Designing a minibinder for acylphosphatase

A methionine projects from a helix of the target, acylphosphatase from Archelosauria, offering a flexible, oily side chain for a binder to surround. The starting design is a helical minibinder of 76 residues. All structures here are modelled, and every verdict on binding is a prediction drawn from them rather than a measurement.

Target: MSALAKASGALKSVDYEVFGRVQGVCFRMYTEEEARKLGVVGWVKNPSQGTVTGQVQGPEDKVNAMKSWLSKVGSPSSRIDRTNFSNEKEISKLDFSGFSTRY

Starting binder: MLAELRRRIREIERAMFRLHREGYSREERARTLDRESIEIDDIAAASGDEEIIVEVDKLFDEMIADPEFRRLFFDQ

In silico complex, binder last:
């Protein structure tokens, strides 16, 4: 029953931007690890200007878990002030094969 | 300057393995990693040399992309 329920679930895509003290090696590393654990794909970019951006795709429940992590948890050293989500939509196929850091 | 920053990044990597072996928690090790890496980023930024800044970013990305480093770092 679990596999059938997963097969019937929607794939979602969402873009994100995380504001706060989110610089540092650990935020990128923890973001990739959390994405791997949840089984979501996408990317994270930490530009020199103080926000972290990216895109997350996967089953709806896993994307929702990742959104919660990006809003409320982050890496141990981080302070998340707020997180914006945009372009949230259902998709028919994943656009990425894994989760990676962009520069 | 770049050779010095490379050495310090390798020292950070070795320190992360040592702190894990000595039983420091993942949270404690993460705080140390961020503190040390931010210091090096600050030194690179203060140089005003874009090639040094880019290379330091690359070296940190290579360090954290290493599967053994990630396995050990997240082991606790």
């Amino acid at each position: 029953m679990s596999a059938l329920a997963k097969a019937s679930g929607a794939l979602k895509s969402v873009d994100y931007e995380v504001f706060g003290r989110v610089q540092g090696v650990c935020f990128r590393m923890y973001t990739e690890e959390e994405a791997r654990k949840l089984g979501v794909v996408g990317w994270v970019k930490n530009p020199s200007q103080g926000t972290v951006t990216g895109q997350v795709q996967g089953p709806e429940d896993k994307v929702n878990a990742m959104k919660s992590w990006l809003s409320k948890v982050g890496s141990p050293s981080s302070r998340i002030d707020r997180t914006n989500f945009s372009n949230e939509k259902e998709i028919s196929k994943l656009d990425f094969s894994g989760f990676s850091t962009r520069y | 300057m770049l050779a010095e920053l490379r050495r310090r990044i390798r020292e950070i990597e070795r320190a992360m393995f040592r702190l894990h072996r000595e039983g420091y928690s993942r949270e404690e090790r993460a705080r140390t990693l961020d503190r040390e890496s931010i210091e090096i980023d600050d030194i690179a930024a203060a140089s005003g040399d874009e090639e040094i800044i880019v290379e330091v970013d690359k070296l940190f990305d290579e360090m954290i992309a290493d599967p053994e480093f990630r396995r050990l770092f997240f082991d606790q």

That methionine, M29, forms a hydrophobic patch with the target's V25, C26 and Y30, covered by binder helices 2, 3 and 4. Nearby, binder D61 pairs with target R28, and binder R70 with target E32 and E33. Every substitution below is in the binder, and each step starts from the best design so far and is judged against it.

Q: Is the variant with L to F at position 33, S to Y at position 37 and F to R at position 60 a stronger or weaker binder than the starting design?

A: Weaker, by prediction. All three original residues rest against target V25, and the variant cannot be placed reliably. Crowding that valine or setting a charge beside it may be responsible, but the substitutions cannot be judged separately.

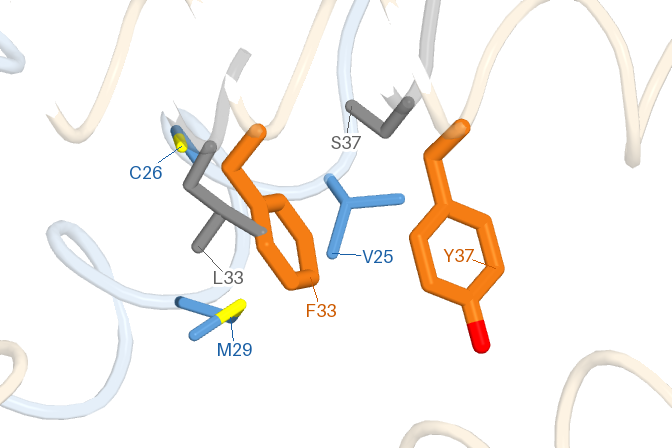
L to F at position 33 and S to Y at position 37, with old side chains gray, new ones orange, and target V25, C26 and M29 blue. In every panel, a dashed line is a polar contact in that particular model; the discussion ignores those that don't recur across predictions.

Q: Does combining D to V at position 34, S to F at position 37 and I to F at position 64 improve binding?

A: No, the prediction is roughly neutral. Valine still touches target C26 but cannot make the aspartate's hydrogen bonds to S77 and the backbone of V25 and C26. The new phenylalanines meet target V25 and M29. The binder shifts and its D57 pairs with target R28, perhaps offsetting the losses.

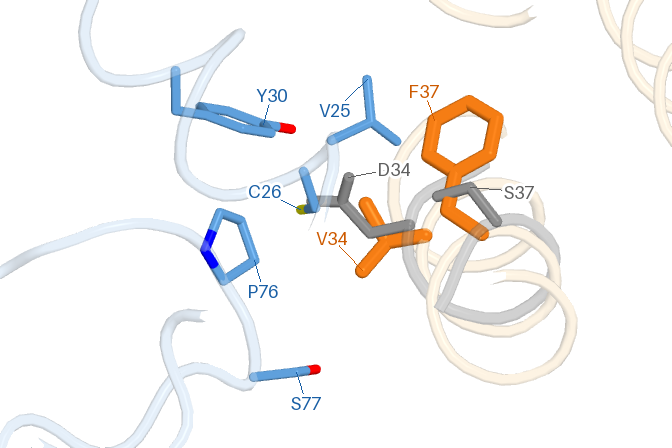
D to V at position 34 and S to F at position 37 near target V25, C26 and S77, with the old binder laid onto the new pose.

Q: Would F to Y at position 60 with R to Y at position 70 be a step backward?

A: No, in the model it is more like standing still. Binder Y60 keeps the contact with target V25, while position 70 trades salt bridges with target E32 and E33 for a hydrogen bond to E33. A new bridge from binder D57 to target R28 may compensate.

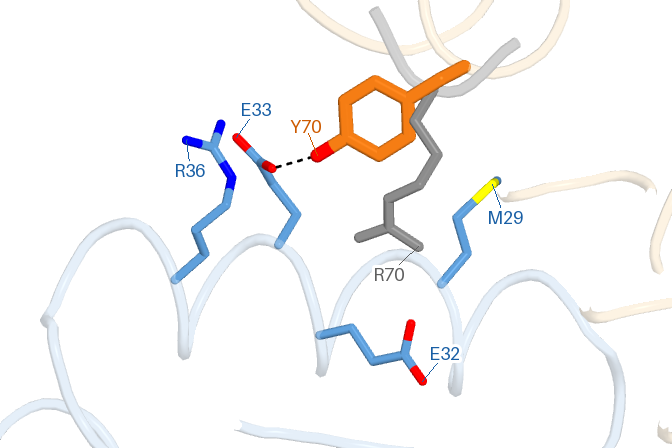
R to Y at position 70 beside target E32 and E33.

Q: Gain, loss or no change from R to Y at position 70 with F to L at position 73?

A: A predicted loss, with no dependable pose. Binder F73, on helix 4, had covered target M29 and Y30. Since Y70 was tolerated in the previous combination, suspicion falls on replacing that ring with the smaller leucine.

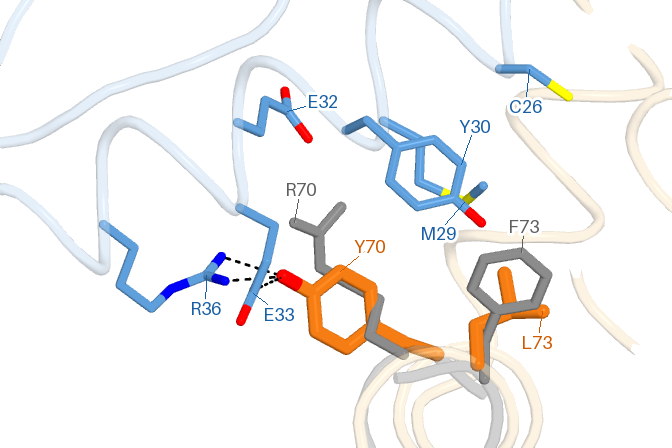
R to Y at position 70 and F to L at position 73 near target M29, Y30 and E33.

Q: Is the binder stronger or weaker with R to F at position 26, D to E at position 61 and R to Y at position 70?

A: Weaker, as computed, and its placement is uncertain. Binder R26 only grazed target Y30, whereas D61 on helix 3 held both target R28 and Y103. Glutamate keeps the charge but may be too long for that arrangement, although this step does not isolate it.

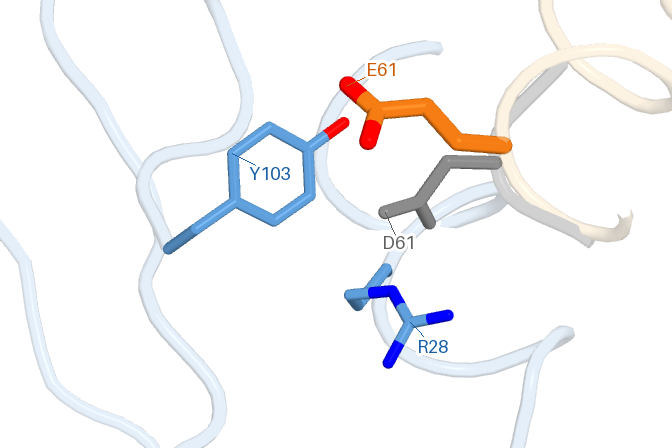
D to E at position 61 beside target R28 and Y103, with the variant laid onto the earlier design's pose.

Q: Does R to V at position 31 improve binding to the target?

A: No, it is expected to be roughly neutral. Either side chain on helix 2 merely brushes target S77, so there seems little to lose.

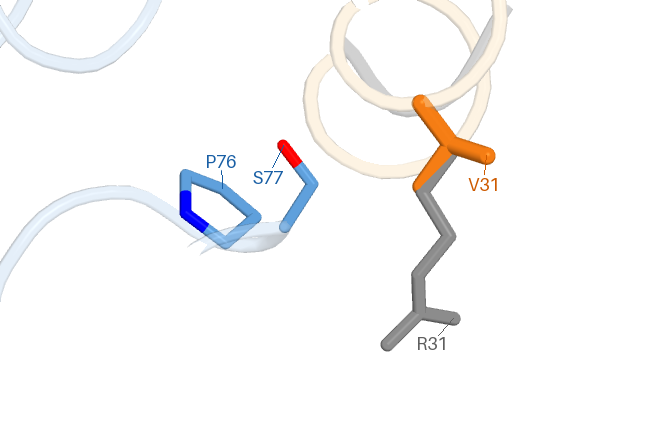
R to V at position 31 near target P76 and S77.

Q: Would S to K at position 37 with F to W at position 74 set this binder back?

A: No, predicted binding stays about level. Lysine still lies against target V25, and tryptophan covers target M29, Y30 and E33 as phenylalanine did. Binder F73 gains target C26, while binder F69 leaves M29 and R70 loses its bridge to E33.

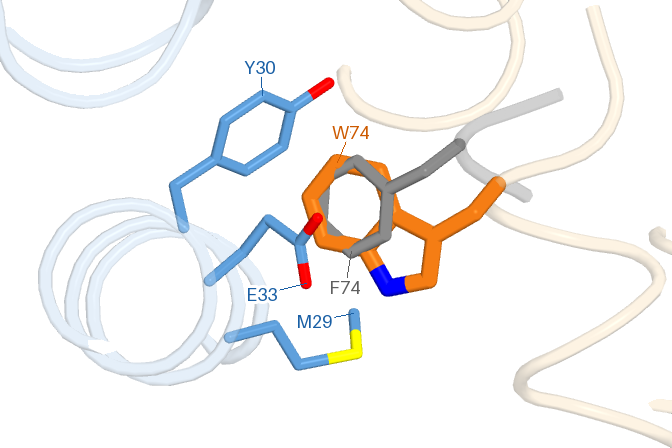
F to W at position 74 beside target M29, Y30 and E33.

Q: Gain, loss or no change from F to N at position 69?

A: A loss, the model predicts. This helix 4 ring leaned on target M29, and the variant has no reliable pose. A small polar amide is probably a poor partner for methionine.

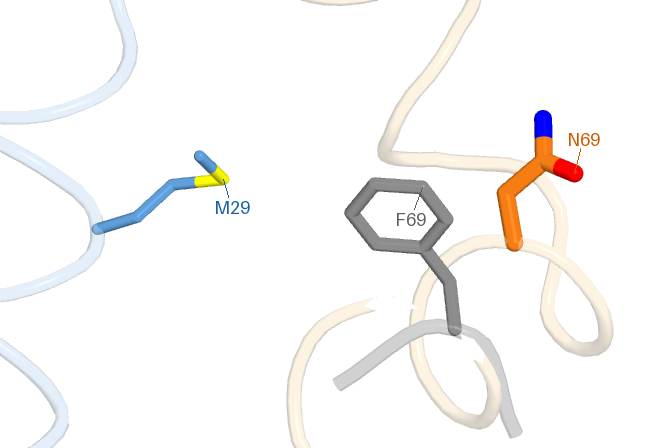
F to N at position 69 beside target M29.

Q: Is the variant with I to A at position 64 stronger or weaker than the best design so far?

A: Stronger by prediction, so A64 is carried forward. Isoleucine on helix 3 touched target V25 and M29, while alanine touches only M29. Binder D57 gains a salt bridge with target R28, although binder D34 loses its hydrogen bonds to the target backbone. The smaller side chain may let the helix settle differently.

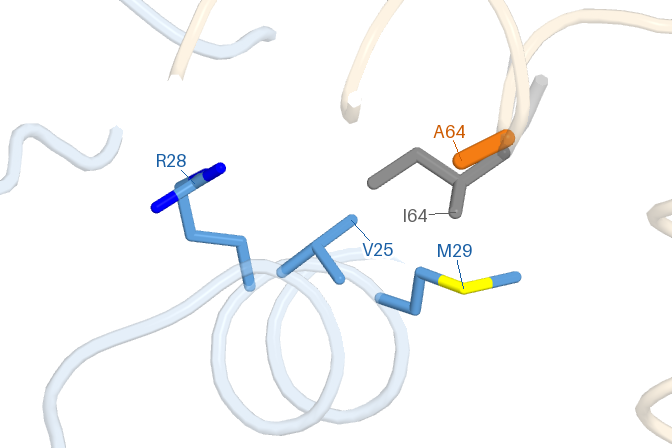
I to A at position 64 near target V25, R28 and M29.

Q: Does F to E at position 69 improve binding?

A: No, it makes predicted binding much worse, and no trustworthy pose emerges. As with asparagine, a polar group replaces the ring beside target M29, and a charge is presumably costly to bury there.

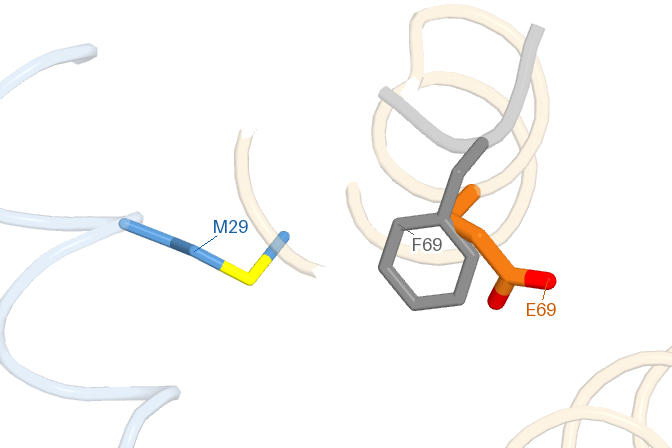
F to E at position 69 beside target M29.

Q: Would R to L at position 26, D to T at position 34 and F to Y at position 74 be a step backward?

A: Yes, modelled binding worsens sharply. Binder R26 was peripheral, but D34 hydrogen-bonded to target S77, and F74 covered target M29, Y30 and E33. Disturbing either could matter, and without a reliable pose the cause remains open.

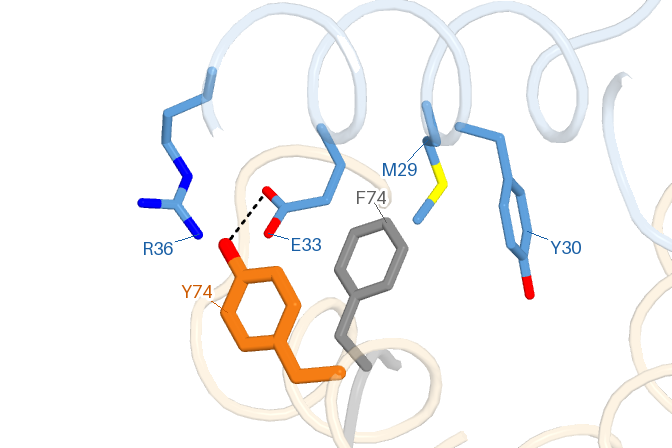
F to Y at position 74 near target M29, Y30 and E33.

Q: Gain, loss or no change from F to Y at position 73?

A: A computed loss. The ring still meets target M29 and Y30, and binder L33 moves from target V25 to C26. These contacts do not explain the result, though the added hydroxyl may be unwelcome in a hydrophobic spot.

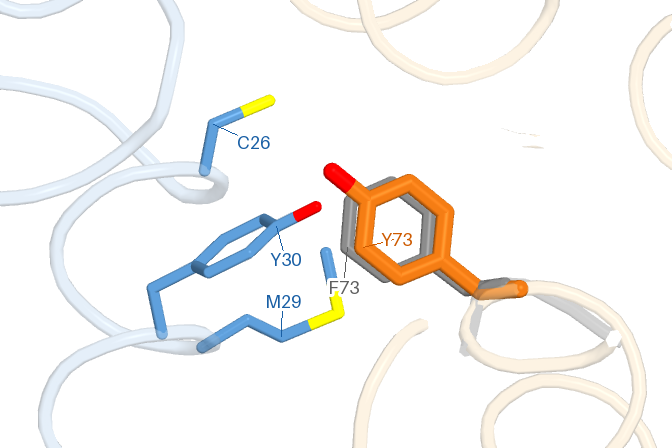
F to Y at position 73 beside target C26, M29 and Y30.

Q: Does D to L at position 57 give a stronger or weaker binder?

A: Neither, it is predicted to be about on par. Leucine on helix 3 gives up the salt bridge to target R28 but stays against Y103, and binder I38 picks up target Q23. The charge at position 57 appears dispensable.

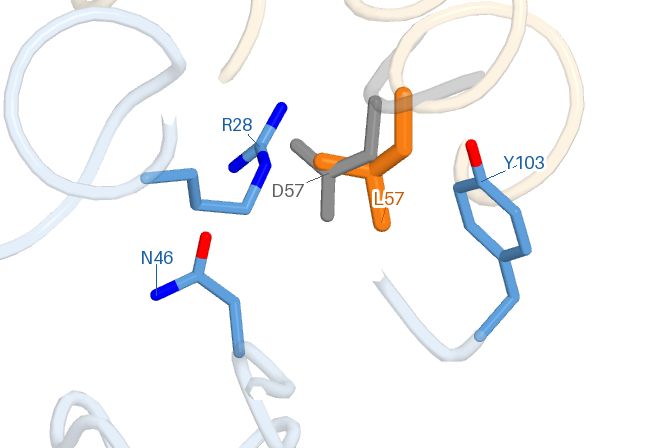
D to L at position 57 near target R28, N46 and Y103.

Q: Do K to I at position 58, A to M at position 64 and F to Q at position 74 improve binding?

A: No, expected binding is far worse, with no clear placement. Binder K58 had rested on target Y103, and A64 and F74 on M29. Losing the ring at 74 or restoring bulk at 64 is a plausible cause, but neither is tested alone here.

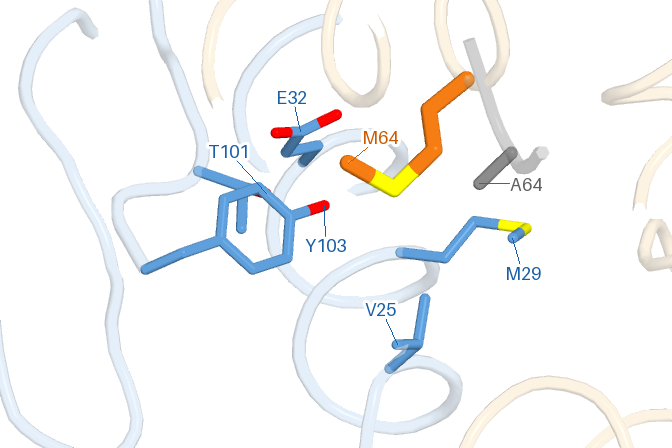
A to M at position 64 near target V25 and M29.

Q: Would A to T at position 30 with D to M at position 57 be a step backward?

A: No, a predicted step forward, and both substitutions are kept. Threonine on helix 2 adds a hydrogen bond to target Y30 and contact with P76. Methionine gives up the bridge to target R28 and lies against P47 and Y103. Binder D34 also pairs with target R21, and binder D61 presses against R28. Neither substitution can claim sole credit.

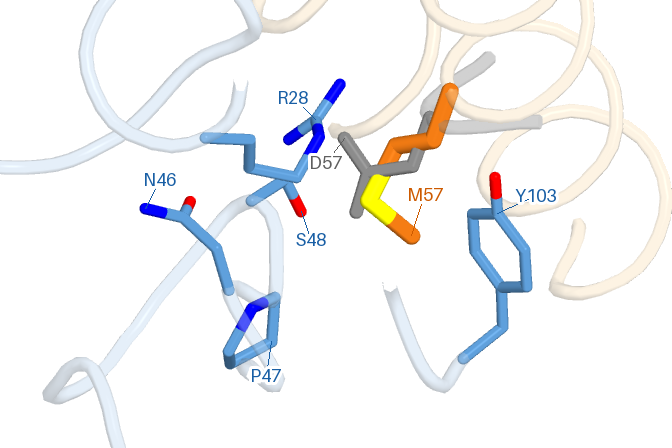
D to M at position 57 near target R28, P47 and Y103.

Q: Gain, loss or no change from R to E at position 6, R to P at position 26 and T to A at position 30?

A: A loss, as modelled. Position 6 makes no lasting target contact, and position 26 still only skims target Y30. Alanine drops the hydrogen bond to Y30 and the contact with target P76. That may matter, but proline could also unsettle helix 2.

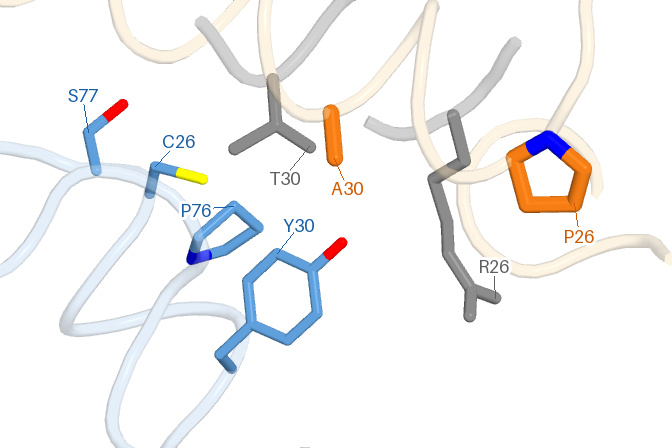
T to A at position 30 and R to P at position 26 near target Y30 and P76.

Q: Is the variant with D to A at position 61 stronger or weaker than the best design so far?

A: Much weaker, by prediction. The aspartate's salt bridge to target R28 and hydrogen bond to Y103 vanish, and alanine makes no lasting contact. The binder shifts, and its V54 and K58 also leave Y103, suggesting that D61 anchors this stretch of helix 3.

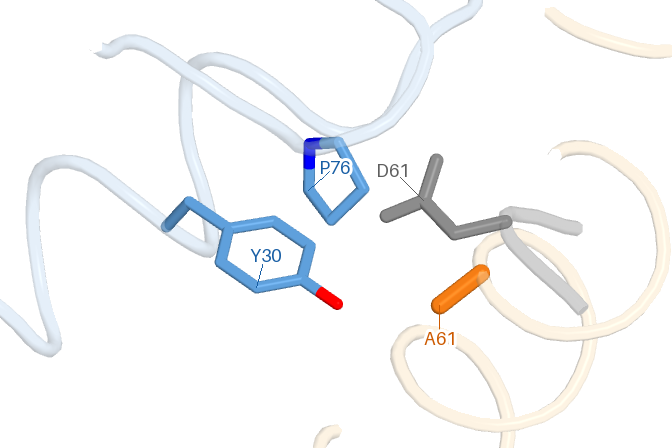
D to A at position 61, with target Y30 and P76 drawn and the old binder laid onto the new pose.

Q: Do T to A at position 30, I to R at position 53 and R to H at position 70 improve binding?

A: Yes, predicted binding improves, and all three are kept. Where isoleucine hardly reached target S48, arginine on helix 3 lies against it and hydrogen-bonds to the backbone of target N46. Histidine replaces the salt bridges at position 70 with a hydrogen bond to target E33. Alanine touches target Y30 and P76, so threonine's hydrogen bond seems inessential. The new loop contact is a plausible, untested explanation for the gain.

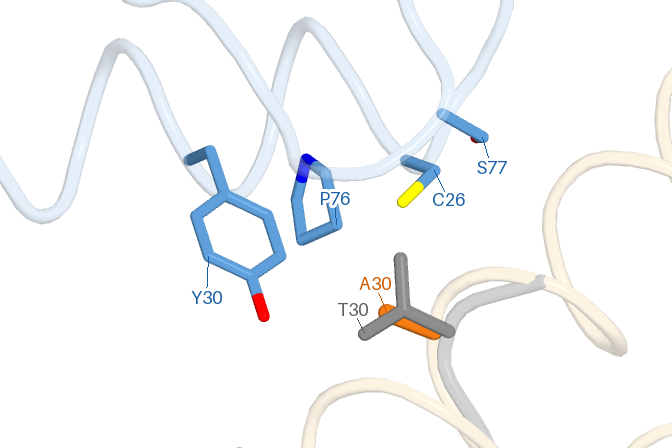
T to A at position 30 beside target Y30 and P76.

This last design is the best overall and is predicted to bind far better than the start. It carries I to R at position 53, D to M at position 57, I to A at position 64 and R to H at position 70.

Final binder: MLAELRRRIREIERAMFRLHREGYSREERARTLDRESIEIDDIAAASGDEEIRVEVMKLFDEMAADPEFHRLFFDQ

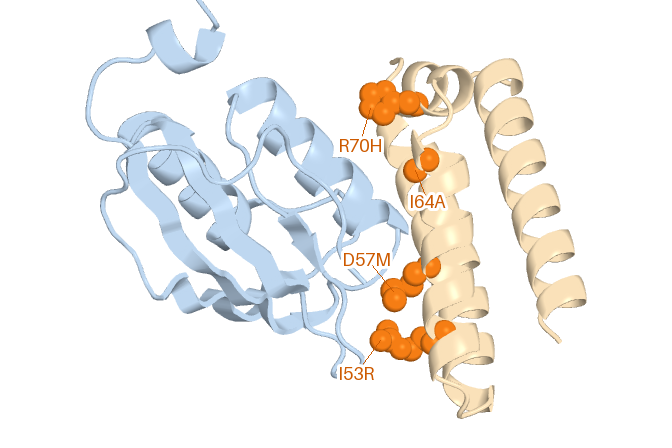
The final complex, with the target pale blue, the binder pale orange and side chains that differ from the start as orange spheres.

The predictions favor a binder that covers the target's hydrophobic patch and anchors itself beside it. Aspartate at binder position 61 is the clearest anchor, engaging target R28 and Y103. Phenylalanines at 69, 73 and 74 suit target M29, the last two also meeting Y30, and alanine is preferred to isoleucine at 64. Binder L33 and F60 cover target V25, while binder D34 hydrogen-bonds to target S77.

With less certainty, because they arrive in combinations, the predictions favor methionine at 57 against target Y103 and arginine at 53 reaching target N46 and S48. Histidine at 70, tryptophan at 74, and alanine or threonine at 30 appear acceptable.

The substitutions to avoid are alanine at 61, polar or charged residues at 69, and tyrosine at 73. Glutamate at 61, arginine at 60, leucine at 73, glutamine or tyrosine at 74, and proline at 26 also deserve caution, though each appears only as part of a combination predicted to bind worse.